Designing a minibinder against YknY

The target is YknY, a putative ATP-binding protein of a bacterial ABC transporter. The site spans helices, strands and loops, and mixes aromatic and aliphatic side chains with polar and charged ones.

Target sequence: MISLTGINKSFQSGSVSVDVLHGVDLSIDAGEFVAIMGPSGSGKSTLLNLIACLDVFDSGEYRFAGEKVESLDSDGLAQLRGQGIGFVFQNFNLIGQFSALRNVELPLIYAGINRVERRARALEKLSHVGLADRVSHRPVELSGGQQQRVAIARALVNEPDVIIADEPTGSLDSETGLEIMQLFCTLHAQGKTIVMVTHEQEIADFASRIIRLKDGRIVDDRPGGNVRVLASADSSDADVKTEQVKRS

Starting binder, 92 residues: GREEKMKELLKLVERGSYFLGMIPHEPDPTLYFYFKGLLEIGTDLYNKAYAVYEEVNKMSDEDDEDLKIFKAAIEEIDRELKKLRRLYEASQ

Co-folded model of the target and the binder:
Amino acid sequence: MISLTGINKSFQSGSVSVDVLHGVDLSIDAGEFVAIMGPSGSGKSTLLNLIACLDVFDSGEYRFAGEKVESLDSDGLAQLRGQGIGFVFQNFNLIGQFSALRNVELPLIYAGINRVERRARALEKLSHVGLADRVSHRPVELSGGQQQRVAIARALVNEPDVIIADEPTGSLDSETGLEIMQLFCTLHAQGKTIVMVTHEQEIADFASRIIRLKDGRIVDDRPGGNVRVLASADSSDADVKTEQVKRS
Amino acid sequence: GREEKMKELLKLVERGSYFLGMIPHEPDPTLYFYFKGLLEIGTDLYNKAYAVYEEVNKMSDEDDEDLKIFKAAIEEIDRELKKLRRLYEASQ
Repeated sequence: MISLTGINKSFQSGSVSVDVLHGVDLSIDAGEFVAIMGPSGSGKSTLLNLIACLDVFDSGEYRFAGEKVESLDSDGLAQLRGQGIGFVFQNFNLIGQFSALRNVELPLIYAGINRVERRARALEKLSHVGLADRVSHRPVELSGGQQQRVAIARALVNEPDVIIADEPTGSLDSETGLEIMQLFCTLHAQGKTIVMVTHEQEIADFASRIIRLKDGRIVDDRPGGNVRVLASADSSDADVKTEQVKRS
Repeated sequence: GREEKMKELLKLVERGSYFLGMIPHEPDPTLYFYFKGLLEIGTDLYNKAYAVYEEVNKMSDEDDEDLKIFKAAIEEIDRELKKLRRLYEASQ
């Protein structure tokens, strides 16, 4: 799905060049749930922005679904972002004047989808995130968790190849954050590819793979807690008959 | 004509929606010039979209629903630019 080879990135500050990413190699297969962690200044936001096609890299190769990203013109990059990538942001990024339904329709409006079809797709995605009864509500009428569910529906509405999430629980209380993470786990179980940045280990443990960035380099790349949860579910099919009775 | 201006407005608002999705949420001194670049792009985009909106609005009925949608999106771009300016200043 995502293939980075030798990715370098620097920023120019006057006469000074600040190197942020140093020959980053990263391969993410379709259907993975990857968490990227690291301290402030590690390059994690820069890496996420490059993966999201929001910024350009200095050198190396980036393939998204087999296509060389560096070979796309401005229109090709915009189409890749609009159809291939769904975004979930810490502060939801919803238009306050719009209903939940209209917020979810926005990517389809920009894609030129007709009114009947975009409404039908947006309603379906709102139902998938548990908000079928809130479609006419504006963001101020929704809890933070409900606003993030609207943002997730908006991210899904164009059927993206990958969901990119930047600190998706950072503005939520701990219980609501866990509910949002369970929704991401459900999407992952349905075959969605998810790339998430977080500074919280508890949130990163929901991912199937955890990558740690330090000083612009990947310093750790290992299975996450979601792999352990999936292995437990597989091994507990026989135990699920007994365990589910105890847990119900 | 009006149709050509409406198409121009759609493209500007569409680009503004992607800009809104790209704004970082925390100051980062290593991204100071990135924030500056985003602020310059976003300001230019807002000014262009608003100017084209005003032209189309003069050619349109007061009850045009598409223009109401685009006006709301342009106003959201302005609000996000104010947040971005605070991030830029805090990253110095």

At the outset, binder helix 1 rests on target Tyr110 and Leu54, helix 2 on target Phe11 and Ser13, and helix 3 on target Ile95, Phe98 and Arg102. All structures and binding outcomes here are predicted, not measured. Each step makes one or more replacements in the binder and is compared with the parent sequence, the best design up to that point.

1. F33L, I69L and E76R are made together. Binder Phe33 lies against target Ser13, binder Ile69 against target Phe98 and Arg102, and binder Glu76 against target Ile95. When these replacements are introduced, the predicted complex is far weaker, and the parent sequence stays. No reliable binding arrangement emerges. Altered packing on two helices may be responsible, but no single replacement can be blamed.

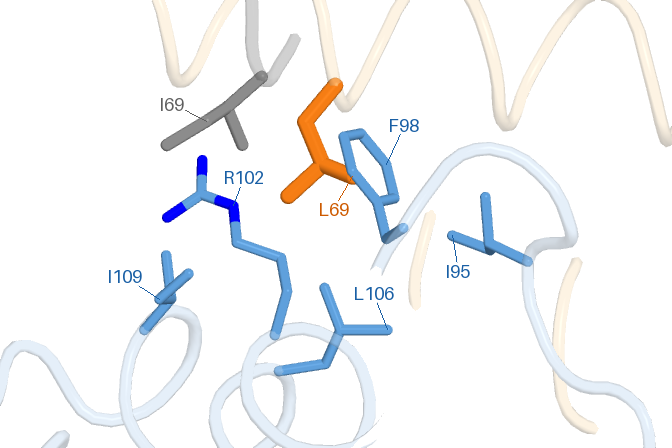
I69L is shown with target Ile95, Phe98, Arg102 and Ile109, with the old side chain gray, the new one orange and target residues blue. Each close-up shows one of several predicted models, with close polar atoms joined by dashes; some don't hold up in repeat predictions, and the text doesn't count them.

2. Y18E and H25P alter helix 1 and the following loop. Binder Tyr18 grazes target Gly82, while binder His25 hydrogen-bonds to target Gln90 and touches target Glu167. The variant's predicted affinity decreases sharply, and both replacements are dropped. The binder can no longer be placed with confidence. Exchanging a ring for a charge, or constraining the loop with proline, could each account for this.

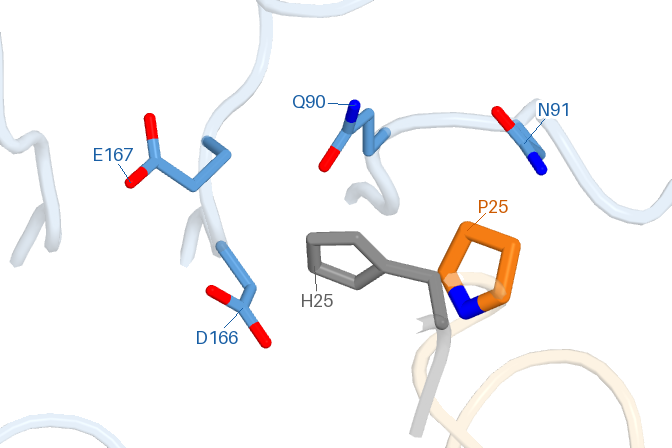
H25P is shown with target Gln90, Asn91, Asp166 and Glu167.

3. I69E changes the helix 3 isoleucine that rests on target Phe98 and Arg102. Our calculations indicate that it strongly disfavors complex formation, so Ile69 stays in the binder. There is no dependable model of the new contacts. Although glutamate could in principle pair with the arginine, this position probably needs a nonpolar surface against the phenylalanine ring.

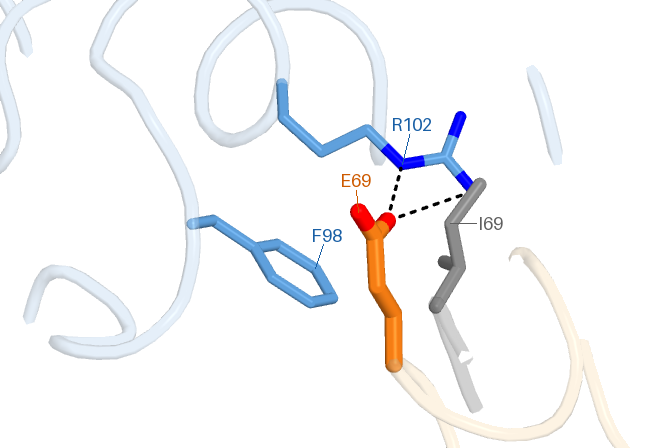
I69E is shown with target Phe98 and Arg102.

4. E76H replaces the helix 3 glutamate that lies against target Ile95. With this replacement, the modelled complex is tighter, and the variant becomes the parent sequence. Histidine keeps that contact and adds a hydrogen bond to target Asn93, while binder Glu65 gains a salt bridge with target Arg115. A largely neutral ring probably suits this partly nonpolar loop better than a carboxylate does.

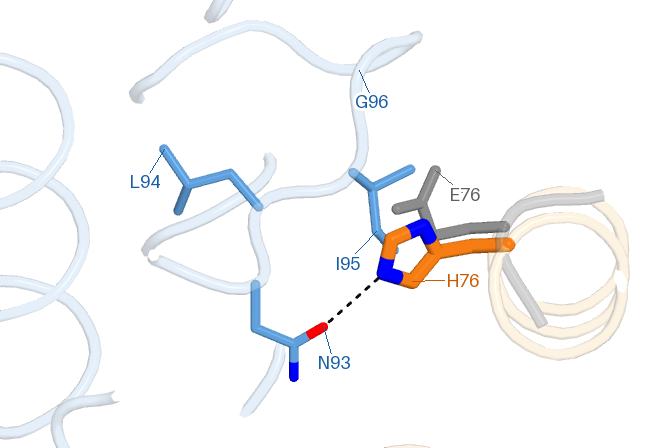
E76H is shown with target Asn93, Leu94 and Ile95.

5. G21S adds a small side chain to helix 1, where the glycine lightly brushes target Asn49, Leu54, Phe89 and Asp166. The variant's computed affinity falls steeply, and glycine is retained. Serine hydrogen-bonds to target Asn93, but binder Leu20 loses its contact with that residue. The likely problem is space: where a helix approaches the target closely, a new hydrogen bond may not repay the cost of crowding.

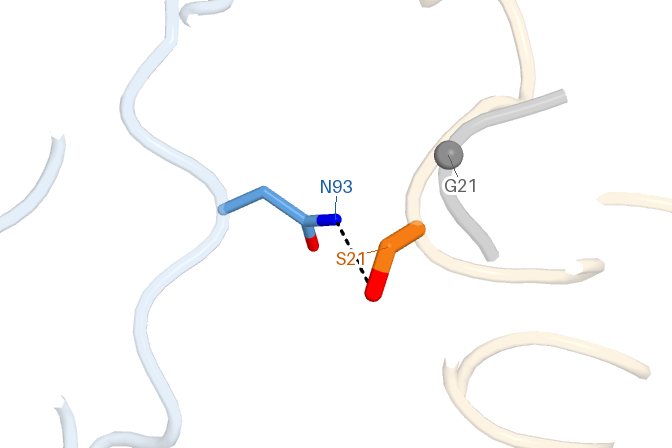
G21S is shown with target Asn93, with the old binder superimposed on the new pose.

6. L10R replaces a helix 1 leucine that touches target Tyr110. The calculations indicate that it favors complex formation, and it is carried forward. Arginine lies against the same tyrosine, so the contacts do not explain the gain. In general, its long aliphatic stem can preserve packing while its charged tip remains in water.

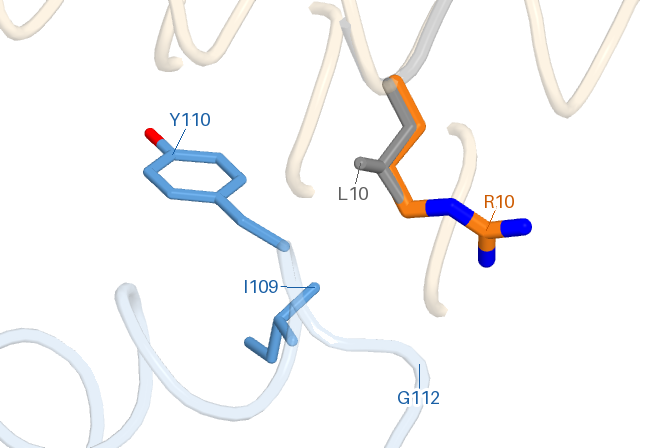
L10R is shown with target Ile109, Tyr110 and Gly112.

7. G21D puts an acid in place of the binder glycine, which now skims target Asn49, Leu54, Phe87, Phe89 and Asp166. When it is introduced, the predicted complex is much weaker, and the parent sequence is unchanged. Aspartate presses against target Phe89. Partly burying a charge may be costly, but neutral serine also fares badly, so added bulk is the simpler explanation.

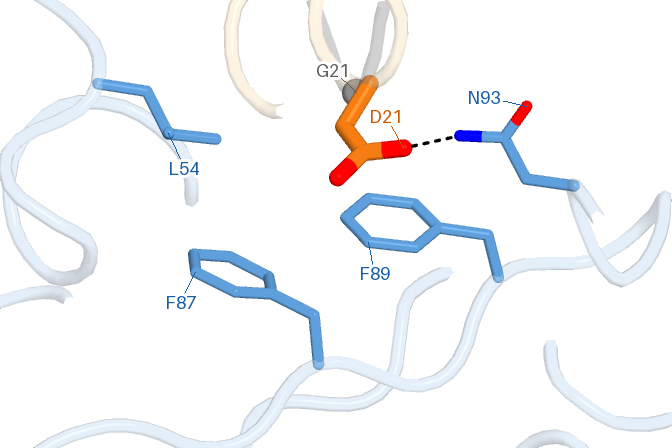
G21D is shown with target Leu54, Phe87, Phe89 and Asn93.

8. E14L and L38Q come as a pair. Binder Glu14, on helix 1, touches target Tyr110, while binder Leu38, on helix 2, has no persistent partner. Predicted affinity increases, and both enter the parent sequence. The new leucine contacts target Arg81 as well as Tyr110, and the glutamine just reaches target Asp55. The binder also shifts: its Lys11 meets target Ala78, and its Arg15 meets target Arg81. Binder Ser17 trades its contacts with target Tyr110 for a backbone hydrogen bond to target Asn93, which binder Leu20 leaves. This reseating of helix 1 may underlie the gain, though neither replacement can be credited alone.

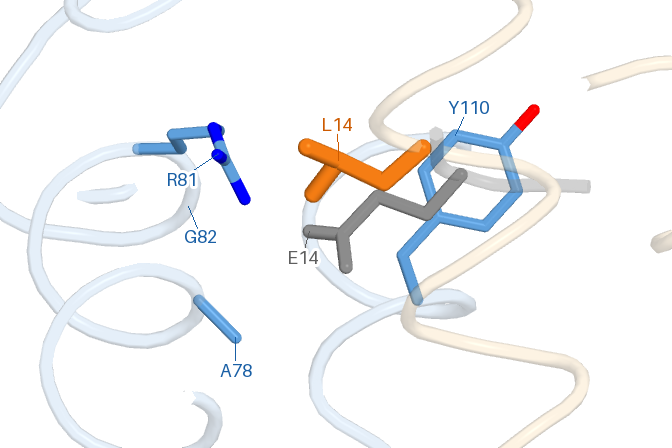
E14L is shown with target Ala78, Arg81, Gly82 and Tyr110.

9. F19L, G37H and R79L change one residue in each helix. Binder Phe19 grazes target Leu54, binder Gly37 has no stable contact, and binder Arg79 hydrogen-bonds to target Gln97. Our calculations indicate that the set favors complex formation, and all three are kept. Binder Leu19 settles against target Leu54, and binder His37 lies on target Phe11 and hydrogen-bonds to target Asp55. Binder Leu79 makes no lasting contact. Elsewhere, binder Lys11 gains a hydrogen bond to target Ser74, and binder Arg15 rests on target Leu54 and bonds to its backbone. A closer fit in this region plausibly outweighs the lost arginine bond.

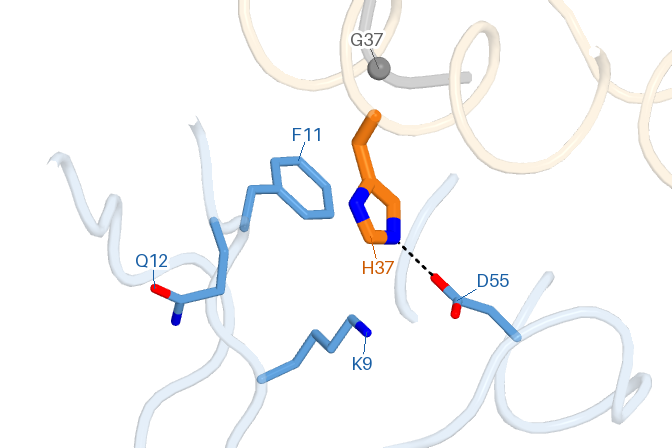
G37H is shown with target Lys9, Phe11, Gln12 and Asp55.

10. R10L, R15E and M22Q all fall on helix 1. Binder Arg10 touches target Tyr110 and Gly112. Binder Arg15 holds target Leu54 and sits against the like charge of target Arg81. Binder Met22 nestles among target Leu48, Leu54, Phe87 and Phe89. With these replacements, the modelled complex is far weaker, and none is kept. The glutamate forms a salt bridge with target Arg81 but gives up Leu54, the leucine retains only target Tyr110, and the glutamine only target Phe89. Binder Lys11, Leu14 and Ala72 also lose contacts. A polar amide in a hydrophobic patch is a plausible cost, as is undoing step 6, and the salt bridge does not compensate for the combined losses.

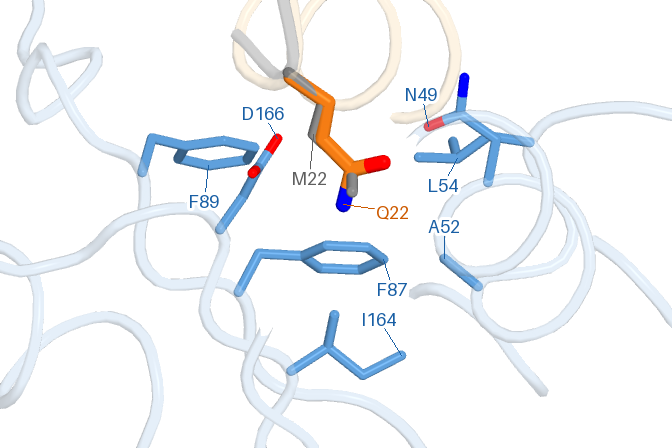
M22Q is shown with target Leu54, Phe87, Phe89 and Ile164.

11. H76F replaces the binder histidine that hydrogen-bonds to target Asn93 and touches target Ile95. The variant's expected affinity is roughly maintained, and the parent sequence keeps histidine. Phenylalanine loses the bond but spreads over target Asn93, Leu94 and Ile95. Broader packing seems to substitute for the polar contact, suggesting that either ring suits this loop.

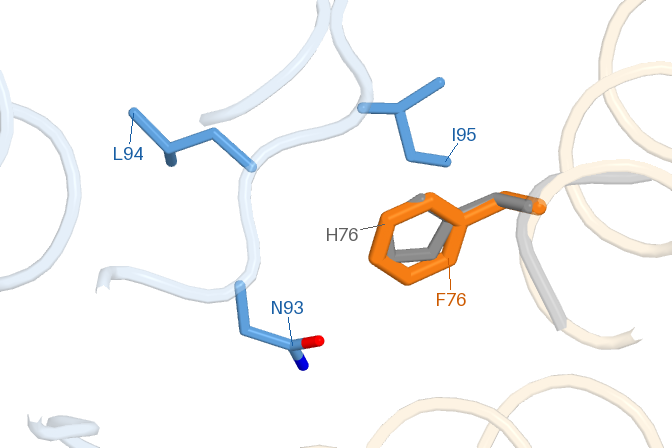
H76F is shown with target Asn93, Leu94 and Ile95.

12. L14E, H25K and H37Y are combined. Binder Leu14 contacts target Arg81 and Tyr110, binder His25 now touches target Asn91, and binder His37 engages target Phe11 and Asp55. The calculations find the set about neutral toward complex formation, and it is not adopted. The glutamate forms a salt bridge with target Arg81 and still touches Tyr110, while the lysine stays on target Asn91. The tyrosine lies on target Phe11 and hydrogen-bonds to target Lys9 and Asp55. Other contacts are both gained and lost. Each newcomer may do its predecessor's job, although opposing effects could also cancel.

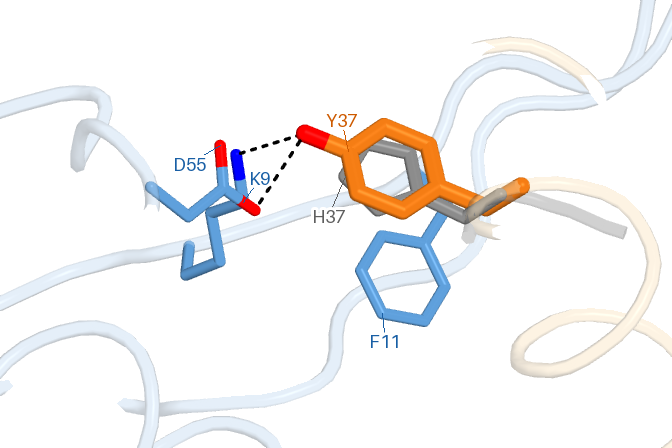
H37Y is shown with target Lys9, Phe11 and Asp55.

13. H37M exchanges the helix 2 histidine, which lies on target Phe11 and bonds to target Asp55, for a flexible nonpolar residue. When it is introduced, the predicted complex is weaker, so histidine stays. Methionine finds no steady partner. Binder Arg15 loses target Leu54 and binder Lys36 its packing against target Ser13, although binder Leu14 gains target Gly82. The position appears to prefer a ring bearing a hydrogen-bond donor, which histidine and tyrosine both offer.

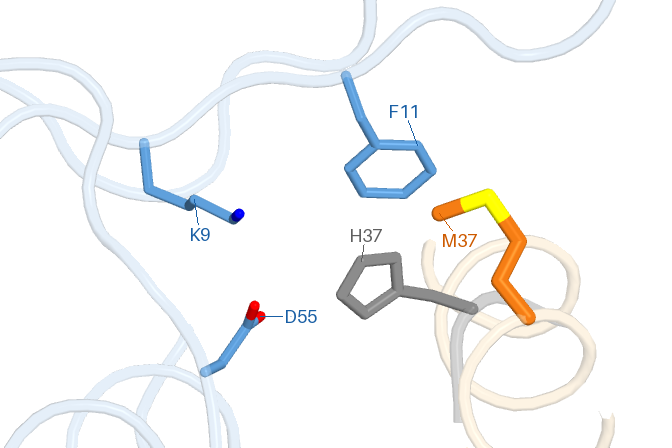
H37M is shown with target Lys9, Phe11 and Asp55.

14. G21E places a longer acid at the binder glycine, now in faint contact with target Phe89 and Asn93. Computed affinity decreases greatly, and the replacement is discarded. Glutamate touches both residues and hydrogen-bonds to the asparagine. However, binder Arg15 loses its hold on target Leu54, and binder Ser17 its backbone bond to target Asn93. As with serine and aspartate, the side chain probably prevents helix 1 from seating closely.

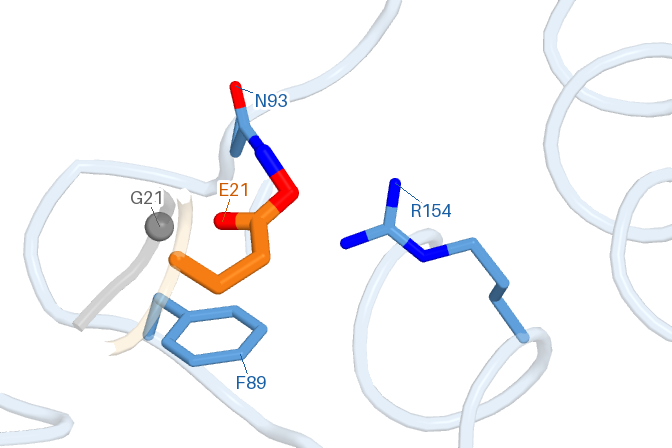
G21E is shown with target Phe89, Asn93 and Arg154.

15. K11S shortens a helix 1 lysine that hydrogen-bonds to target Ser74, forms a salt bridge with target Asp75 and touches target Ala78. Our calculations indicate little effect on complex formation, and the parent sequence stands. Serine instead hydrogen-bonds to target Arg81, while binder Met22 loses target Leu54 and binder Gln38 its bond to target Asn49. The lysine's polar contacts may be worth little in competition with water, or the new bond may offset them.

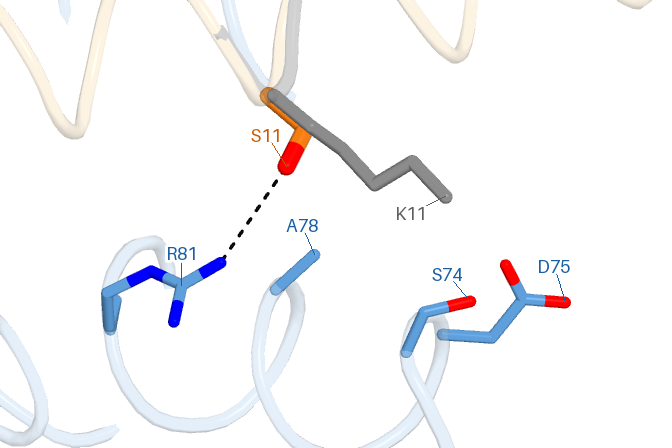
K11S is shown with target Ser74, Asp75, Ala78 and Arg81.

16. D66E lengthens a helix 3 aspartate that forms a salt bridge with target Arg118. With glutamate in place, the modelled complex is essentially no different, and aspartate is retained. The new side chain loses the bridge and only brushes target Ile109. That particular pairing probably contributes little, though the preserved negative charge may still suit the nearby target arginines.

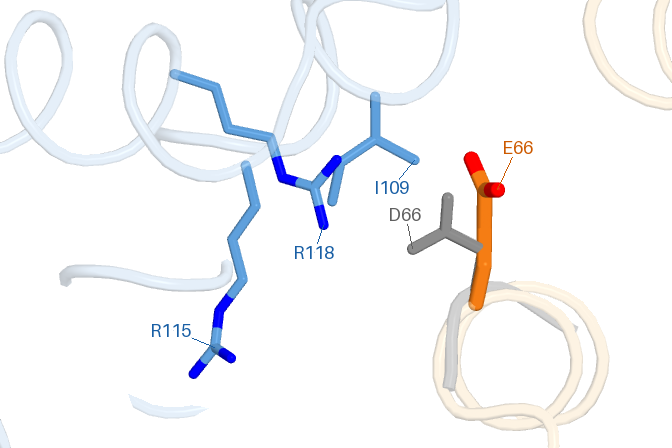
D66E is shown with target Ile109, Arg115 and Arg118.

17. M22V puts a shorter, branched residue where the binder methionine contacts target Leu48, Leu54, Phe87 and Phe89. The variant's predicted affinity is about the same, and methionine stays. Valine keeps both phenylalanines but neither leucine. Binder Leu14 gains target Gly82, and binder Gln38 loses its bond to target Asn49. Nonpolar contact with the two rings may be sufficient here.

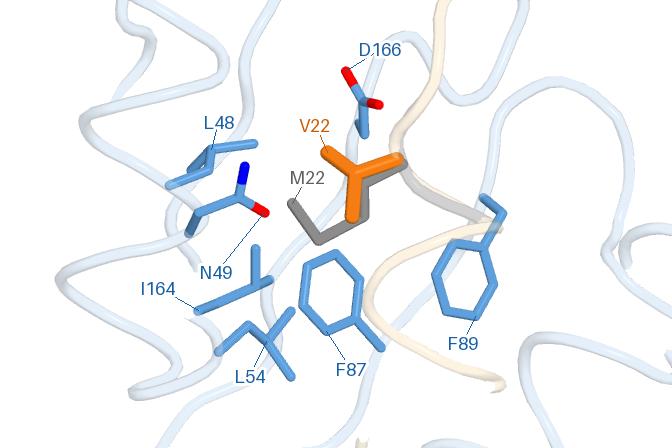
M22V is shown with target Leu48, Leu54, Phe87 and Phe89.

The best design overall is the one from step 9. It carries L10R, E14L, F19L, G37H, L38Q, E76H and R79L, ranks far above the start in the predictions, and has a confidently modelled interface.

Final sequence: GREEKMKELRKLVLRGSYLLGMIPHEPDPTLYFYFKHQLEIGTDLYNKAYAVYEEVNKMSDEDDEDLKIFKAAIEHIDLELKKLRRLYEASQ

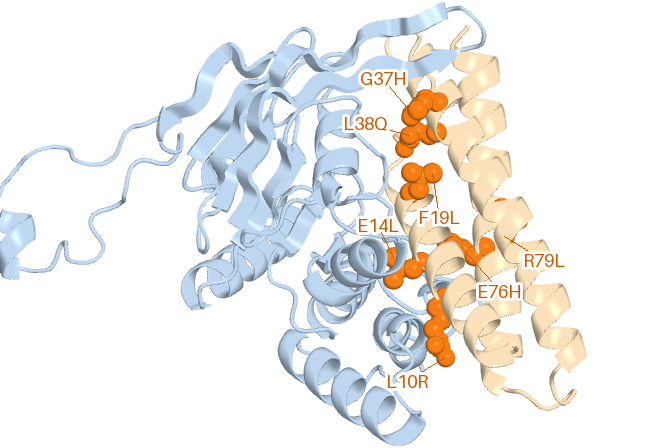
The whole final complex is shown with the target pale blue, the binder pale orange and the side chains that differ from the start as orange spheres.

The predictions favor a binder whose helix 1 lies close against the target, with glycine at position 21. Beside it, position 22 suits a nonpolar residue, methionine or valine, against target Phe87 and Phe89, while binder Tyr18 and Leu19 help cover target Leu54. Binder positions 10, 13 and 14 gather around target Tyr110, with arginine preferred to leucine at 10.

On helix 2, the predictions favor a hydrogen-bonding ring at position 37, facing target Phe11 and Asp55. Histidine serves, and tyrosine is tolerated alongside other replacements. On helix 3, they favor isoleucine at 69 against target Phe98, and histidine or phenylalanine at 76 against target Asn93 and Ile95. The salt bridges from binder positions 11 and 66 each appear dispensable.

The changes to avoid, by these predictions, are a side chain at binder position 21, an acid at 69 and methionine at 37. Glutamate at 18, glutamine at 22, proline at 25 and arginine at 76 are among the suspects seen only in combination. A new hydrogen bond or salt bridge is not expected to help if it comes at the expense of the surrounding fit.